# Designing a minibinder against a Levybacteria restriction enzyme domain protein

A lysine near the end of a target helix is the most distinctive residue of this site: the starting binder meets its backbone, its hydrocarbon stem and its charged tip. The target is a Type I restriction enzyme R protein N-terminal domain-containing protein from Candidatus Levybacteria, possibly just one domain of it.

Target sequence: MTSREITREGPTDITDIQGIAEQQFFLLLKAKLPQRTTVDYESQIFRSSNGGGRIEATVPDFIITKPNGVKIAIEITTENQNGTDPKEKQKRVMRTVAPELRYVVLYRENLMAIQRRHPEFNFFNGKKIKK

Starting minibinder, 94 residues: SAREKFLKKLEKFLSKNFPKDHPVMKEFREKLPPASAKDFFDVAAKLFALMKKQGGGMSRDELFDFFFDGDDDDDLPFNFALYFAVVDVRFKNQ

Structure prediction before any mutation:
């Protein structure tokens, strides 16, 4: 049994974003994506029940939607992709529940590469933006 | 590698949109970074700036589609980082 449920509606307020890296990445997306692209924060839960009766769930950090309806789900983490992938569970849920939805995980190395070229964003040592 | 996949995708795009004698094709072949280049993103940004100079530049929408409307072979984390490197490039103003 799988499900997809809307968890947030309306425009994203940056002060509702929990993590510093996520706030900075949201700003990056709003600054650099095509003008009519929407960026929604933690907008949908994806749930999969396996054969053991256990439910696995994930909420992607962002879902990007183009005007033509094409969507990309994005997960970011300040962790490395080491021998044990810290996002393996999330990848598995997304592959099971929404195989047609492109799901991108950006690890520490990816965020560092972006920050080197865009030092106006600080994914690691910034201050959280508040009300 | 992700760089090799990108370079093949770019070559295919350029070959589809420009004749082989076009100045963009010559610059691509002469200035193509090897996949191992330390300055790969910088050279890629220069190539995209040259495309704009030669009249083959892409809008933000076209760049997004180029990097993200590909097949399952694409390395999306790499493509995101590279998109951010090339999205606002300009050819040098005089």
């Amino acid at each position: 049994m799988t499900s997809r449920e809307i968890t947030r509606e309306g425009p994203t307020d940056i002060t509702d974003i929990q993590g510093i890296a996520e706030q900075q990445f949201f700003l990056l997306l709003k600054a650099k994506l095509p003008q009519r692209t929407t960026v929604d924060y933690e907008s949908q839960i994806f749930r999969s029940s396996n054969g053991g009766g256990r439910i696995e769930a994930t909420v992607p950090d962002f879902i990007i939607t183009k005007p033509n309806g094409v969507k990309i789900a994005i997960e970011i983490t300040t962790e490395n992709q080491n021998g044990t992938d810290p996002k393996e569970k999330q990848k598995r849920v997304m592959r099971t529940v929404a195989p047609e939805l492109r799901y991108v995980v950006l690890y520490r190395e990816n965020l560092m590469a972006i920050q080197r070229r865009h030092p106006e964003f600080n994914f690691f040592n910034g201050k959280k933006i508040k009300k | 590698s992700a760089r090799e996949k990108f370079l093949k995708k770019l070559e295919k795009f350029l070959s589809k949109n420009f004749p082989k004698d076009h100045p963009v094709m010559k610059e691509f072949r002469e200035k193509l970074p090897p996949a191992s280049a330390k300055d790969f993103f910088d050279v890629a940004a220069k190539l995209f700036a040259l495309m704009k100079k030669q009249g083959g530049g892409m809008s933000r929408d076209e760049l997004f589609d180029f990097f993200f409307d590909g097949d399952d072979d694409d390395d999306l984390p790499f493509n995101f980082a590279l998109y951010f490197a090339v999205v606002d490039v300009r050819f040098k103003n005089q």

That lysine, K32, lies beside hydrophobic target residues such as L28, I72 and V104, with the basic K66, R102 and R117 nearby. All structures here are computed, so every effect on binding is a prediction rather than a measurement. Each design changes the incumbent, the best binder so far, and replaces it only by outperforming it.

## 1. D42W

Binder D42, in helix 3, forms a salt bridge with target R117. With D42W, the predicted association deteriorates. The tryptophan only grazes R117, so the lost charge pairing is the likely cost.

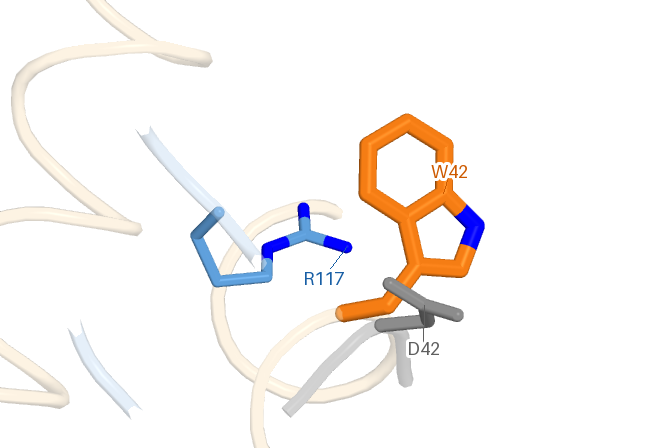
D42W beside target R117, with the old side chain gray, the new one orange and target residues blue. Throughout, dashed lines are the polar contacts of just the one model drawn; the text counts only contacts that most of the models share.

## 2. R90L

Binder R90 sits in the C-terminal loop and has no lasting contact with the target. Given R90L, the model expects improved binding, and this becomes the incumbent. The leucine makes no lasting contact either, but binder D73 gains a salt bridge with target R102. Removing a positive charge may suit this basic site, though local contacts do not explain the gain.

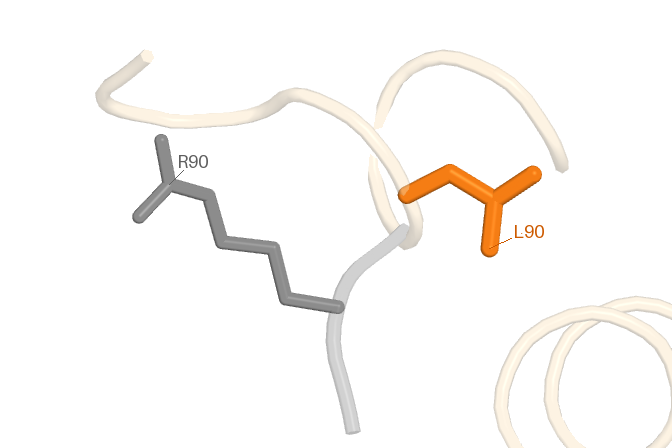
R90L, with the old binder laid onto the new pose and no target residue close enough to draw.

## 3. F84W

Binder F84, in helix 5, nestles among target F25, L28, K32, I114 and H118. The F84W variant is predicted to bind far worse. No reliable bound arrangement emerges, which suggests that the indole is too bulky for this pocket.

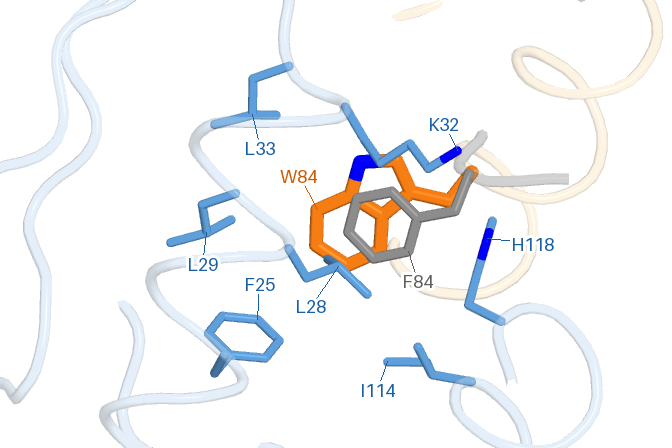
F84W amid target F25, L28, K32, I114 and H118.

## 4. A81V + F91P

Binder A81, in helix 5, just brushes target I114, while binder F91 in the tail has no stable partner. The predicted effect of A81V + F91P is favorable, and both carry forward. The valine rests against target N110, A113 and I114, and the proline stays clear of the target. Filling space beside that target helix plausibly helps, but neither change is tested alone.

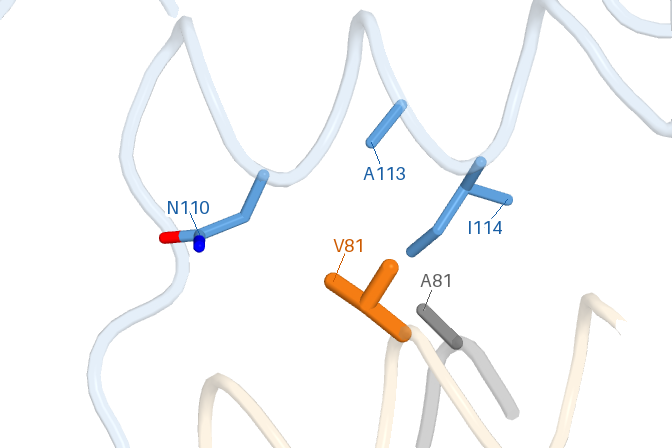
A81V beside target N110, A113 and I114.

## 5. R60D

Binder R60, in helix 4, hydrogen-bonds to the backbone of target A31 and K32 and leans on P34. With R60D, the binder is predicted to bind more weakly than the incumbent. Aspartate keeps only the P34 contact. Arginine probably caps the target helix by donating hydrogen bonds to its free carbonyls, which a short acid cannot do.

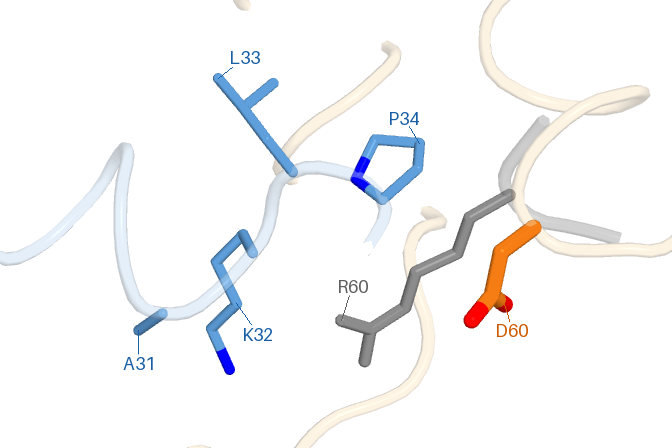
R60D near target A31, K32, L33 and P34.

## 6. P19S + R60A

Binder P19 is a loop residue without lasting target contact, and binder R60 holds the backbone of target A31 and K32. With P19S + R60A, the modeled association weakens. The serine gains no partner, and the alanine touches only target P34. The missing hydrogen bonds are again a likely cause, although P19S may contribute.

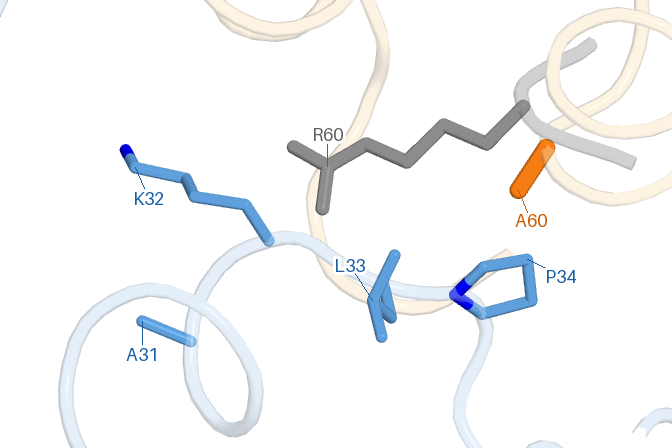
R60A near target A31, K32, L33 and P34.

## 7. V87T

Binder V87, in helix 5, lies against target K32. Given V87T, the model expects essentially unaltered binding, so valine stays. A backbone hydrogen bond with K32 replaces the packing contact, apparently an even trade between side chains of similar shape.

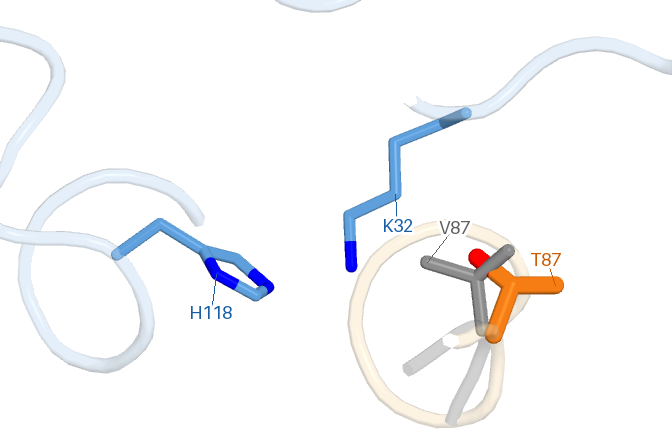
V87T beside target K32 and H118.

## 8. D72Q

Binder D72, in the loop before helix 5, only skims target R102. The D72Q variant is predicted to bind worse. Glutamine is just as peripheral, but neighboring binder D73 loses its packing and salt bridge with R102. The acid at 72 may help position this loop or attract the arginine.

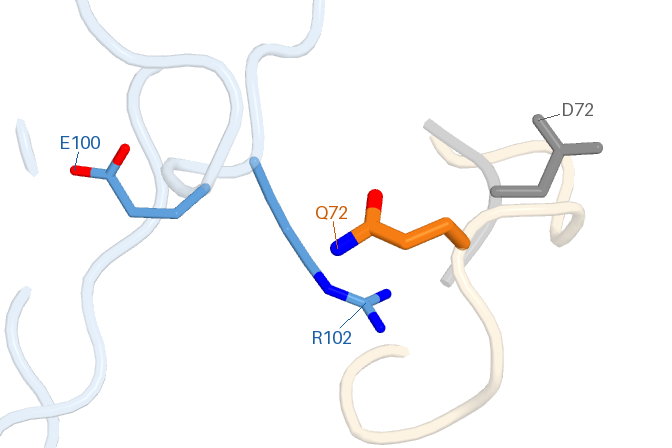
D72Q near target E100 and R102.

## 9. D88S + K92P

Binder D88, in helix 5, pairs with target K32, and binder K92 in the tail grazes target A31. For D88S + K92P, the computed call is favorable, and the pair joins the incumbent. The serine sits against target R117 and H118, while the proline has no lasting contact. The K32 salt bridge thus appears dispensable. The gain could come from the serine's fit or from a stiffer, less positive tail.

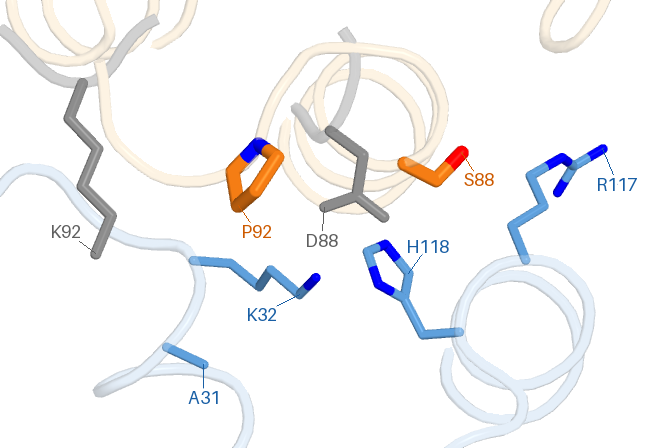
D88S + K92P near target A31, K32, R117 and H118.

## 10. F84Y

Binder F84 contacts target L28, K32 and I114 and makes a backbone hydrogen bond with H118. With F84Y, predicted binding is weaker than the incumbent's. Tyrosine keeps these contacts and also presses on H118, but binder F80 leaves target I72 and binder Y83 leaves target L33. As with tryptophan, the pocket seems to resist anything larger than phenylalanine.

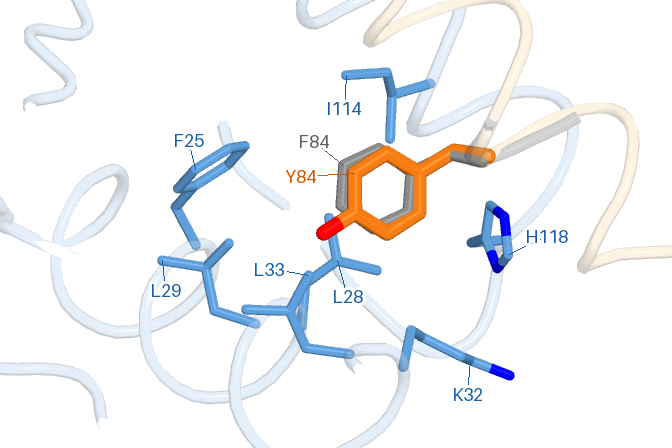
F84Y amid target F25, L28, K32, I114 and H118.

## 11. R60A + S88D

Binder R60 bonds to the backbone of target K32, and binder S88 touches target R117 and H118. With R60A + S88D, the predicted association deteriorates sharply. Alanine loses the backbone bond, while aspartate regains the K32 salt bridge and hydrogen-bonds to H118. The drop exceeds that of design 6, hinting that serine suits position 88 better, though the designs differ elsewhere too.

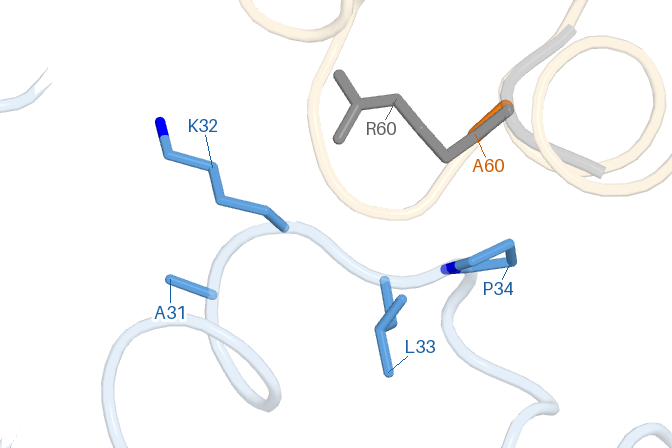
R60A near target A31, K32, L33 and P34.

## 12. D61S + F84Y

Binder D61, in helix 4, forms a salt bridge with target K66, and binder F84 fills the pocket by target L28 and I114. Given D61S + F84Y, the model expects greatly diminished binding. The serine merely brushes target P34, and the tyrosine sits as in design 10. Since F84Y alone costs less, losing the acid at 61 appears to add its own penalty.

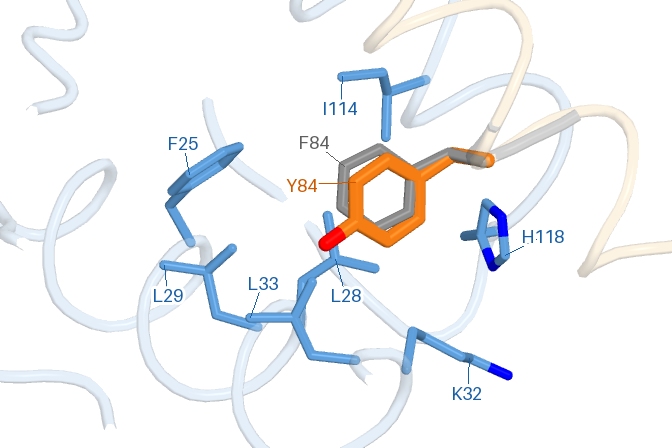
F84Y amid target F25, L28, K32, I114 and H118.

## 13. F64W + L76I

Binder F64, in helix 4, covers target L33, P34, I64 and K66, while binder L76, in helix 5, lies on target R102 and V104. The F64W + L76I variant is predicted to bind much worse. Tryptophan adds target I72, isoleucine loses R102, and the salt bridges from binder D61 and D73 disappear. Either the larger ring or the altered branching could be displacing these neighbors.

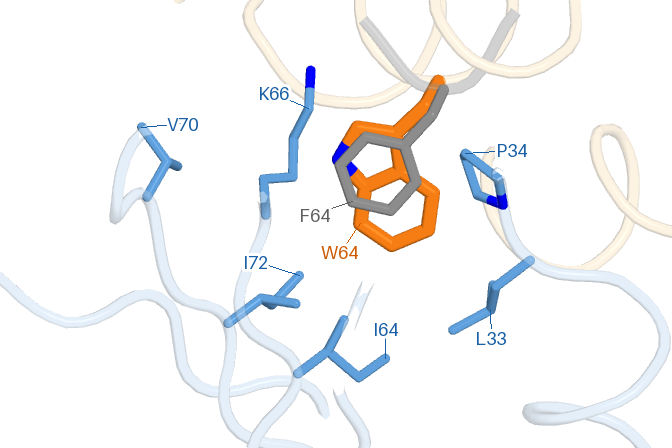
F64W among target L33, P34, I64, K66 and I72.

## 14. F41Y + L76F

Binder F41, in helix 3, scarcely reaches target R117, and binder L76 rests on target R102 and V104. The modeled effect of F41Y + L76F is unfavorable. Tyrosine now lies against R117 and phenylalanine keeps both of leucine's partners, yet binder D61 loses target K66 and binder D73 stops packing against R102. A bulkier residue at 76 may shift the fit, but F41Y could share the blame.

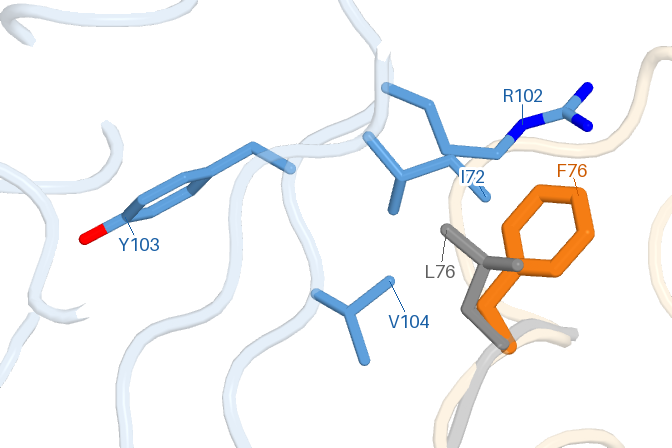
L76F beside target I72, R102, Y103 and V104.

## 15. Y83L

Binder Y83, in helix 5, hydrogen-bonds to the backbone of target K32 and touches L33. With Y83L, the binder is expected to bind more weakly than the incumbent. Leucine makes no lasting target contact, probably because it lacks both the ring's reach and the hydroxyl.

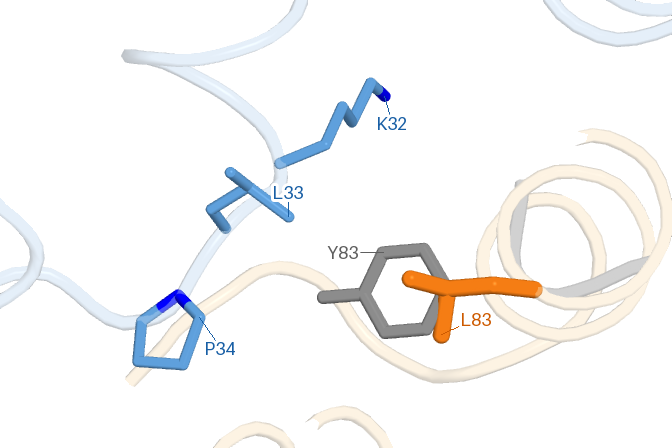
Y83L near target K32, L33 and P34.

## 16. D65E

Binder D65, in helix 4, forms a salt bridge with target K66. With D65E, the predicted association holds about steady, and aspartate is retained. Glutamate keeps the bridge, while binder D61 switches from K66 to target R36. Charge seems to matter more than length here.

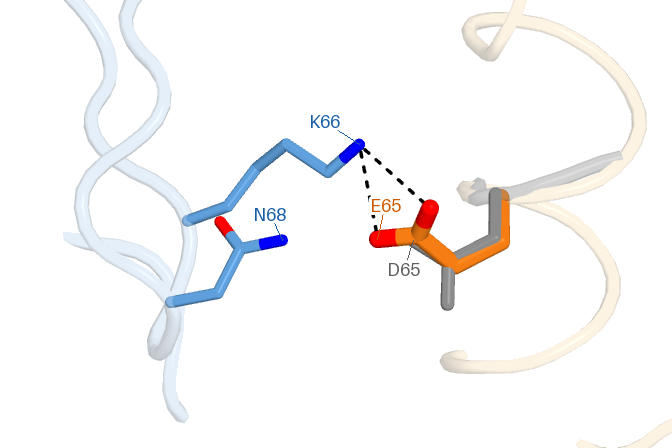
D65E beside target K66 and N68.

## 17. D65Q + F80Y

Binder D65 pairs with target K66, and binder F80, in helix 5, sits on target I72, I74 and V104. Given D65Q + F80Y, the model expects diminished binding. Glutamine hardly touches K66, and binder D61 also loses its bridge there. Tyrosine keeps the ring's contacts but brings a hydroxyl to a hydrophobic surface. Either change could account for the decline.

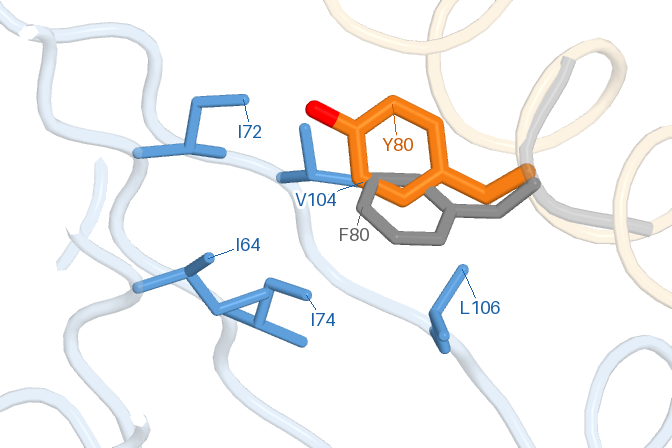
F80Y against target I64, I72, I74, V104 and L106.

## 18. P33V + D71G

Both binder residues lie in loops: P33 has no lasting target contact, and D71 only grazes target R102. The P33V + D71G variant is predicted to bind about the same and is not carried forward. Contacts are unchanged, suggesting that neither side chain contributes much.

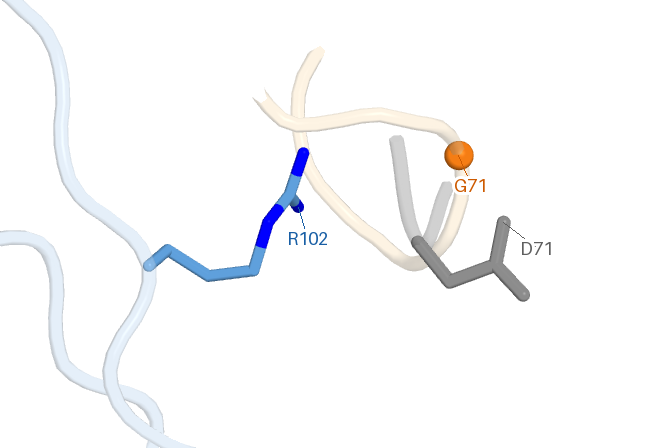
D71G near target R102.

## 19. F64Y + F68Y

In helix 4, binder F64 covers target L33, P34, I64 and K66, while binder F68 touches target I72 and makes a backbone hydrogen bond with R102. The computed call on F64Y + F68Y is unfavorable. Both tyrosines keep those contacts, but binder D73 loses its hydrogen bond to the backbone of target Y103. Partly burying a hydroxyl may be the cost, though the contacts do not show which ring is responsible.

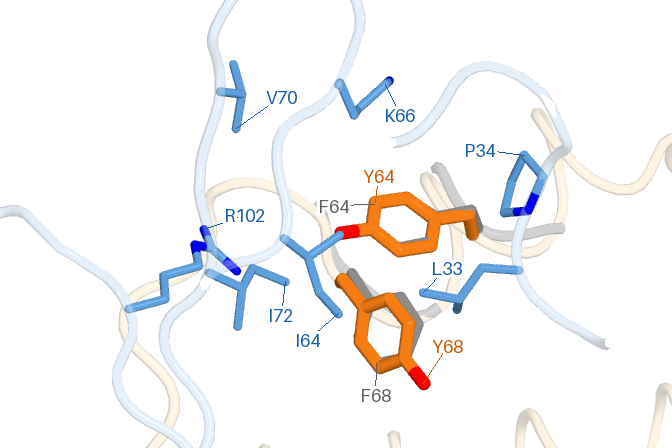
F64Y + F68Y among target L33, P34, I64, K66, I72 and R102.

## The resulting binder

Design 9 is the best overall, combining A81V + D88S + R90L + F91P + K92P. It is predicted to bind far better than the starting binder, with a confidently modeled interface.

Final sequence: SAREKFLKKLEKFLSKNFPKDHPVMKEFREKLPPASAKDFFDVAAKLFALMKKQGGGMSRDELFDFFFDGDDDDDLPFNFVLYFAVVSVLPPNQ

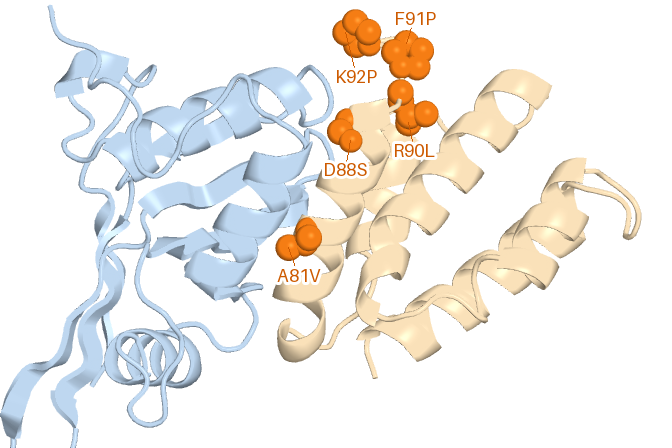
The final complex, with the target pale blue, the binder pale orange and side chains that differ from the start as orange spheres.

## What this target wants

The predictions favor a closely fitted hydrophobic core from binder helices 4 and 5. Phenylalanine suits binder position 84, where tyrosine and especially tryptophan fare worse. Binder F64, F68, L76 and F80 are also best kept, though their replacements are tested only in pairs. Valine at binder 81 and serine at 88, each introduced with a tail change, fit against the target surface from N110 to H118.

Around target K32, the models favor hydrogen bonds to the backbone from binder R60 and Y83 over a salt bridge from position 88. They also favor acids at binder 42 for target R117, at 61 and 65 for target K66, and at 72 and 73 near target R102. Glutamate serves as well as aspartate at 65, and threonine as well as valine at 87. The preferred tail has leucine and prolines at 90 to 92, without its original basic residues.

On these predictions, avoid enlarging the core rings or adding hydroxyls to them, shortening binder R60 or Y83, and removing the acids that pair with the target's basic rim.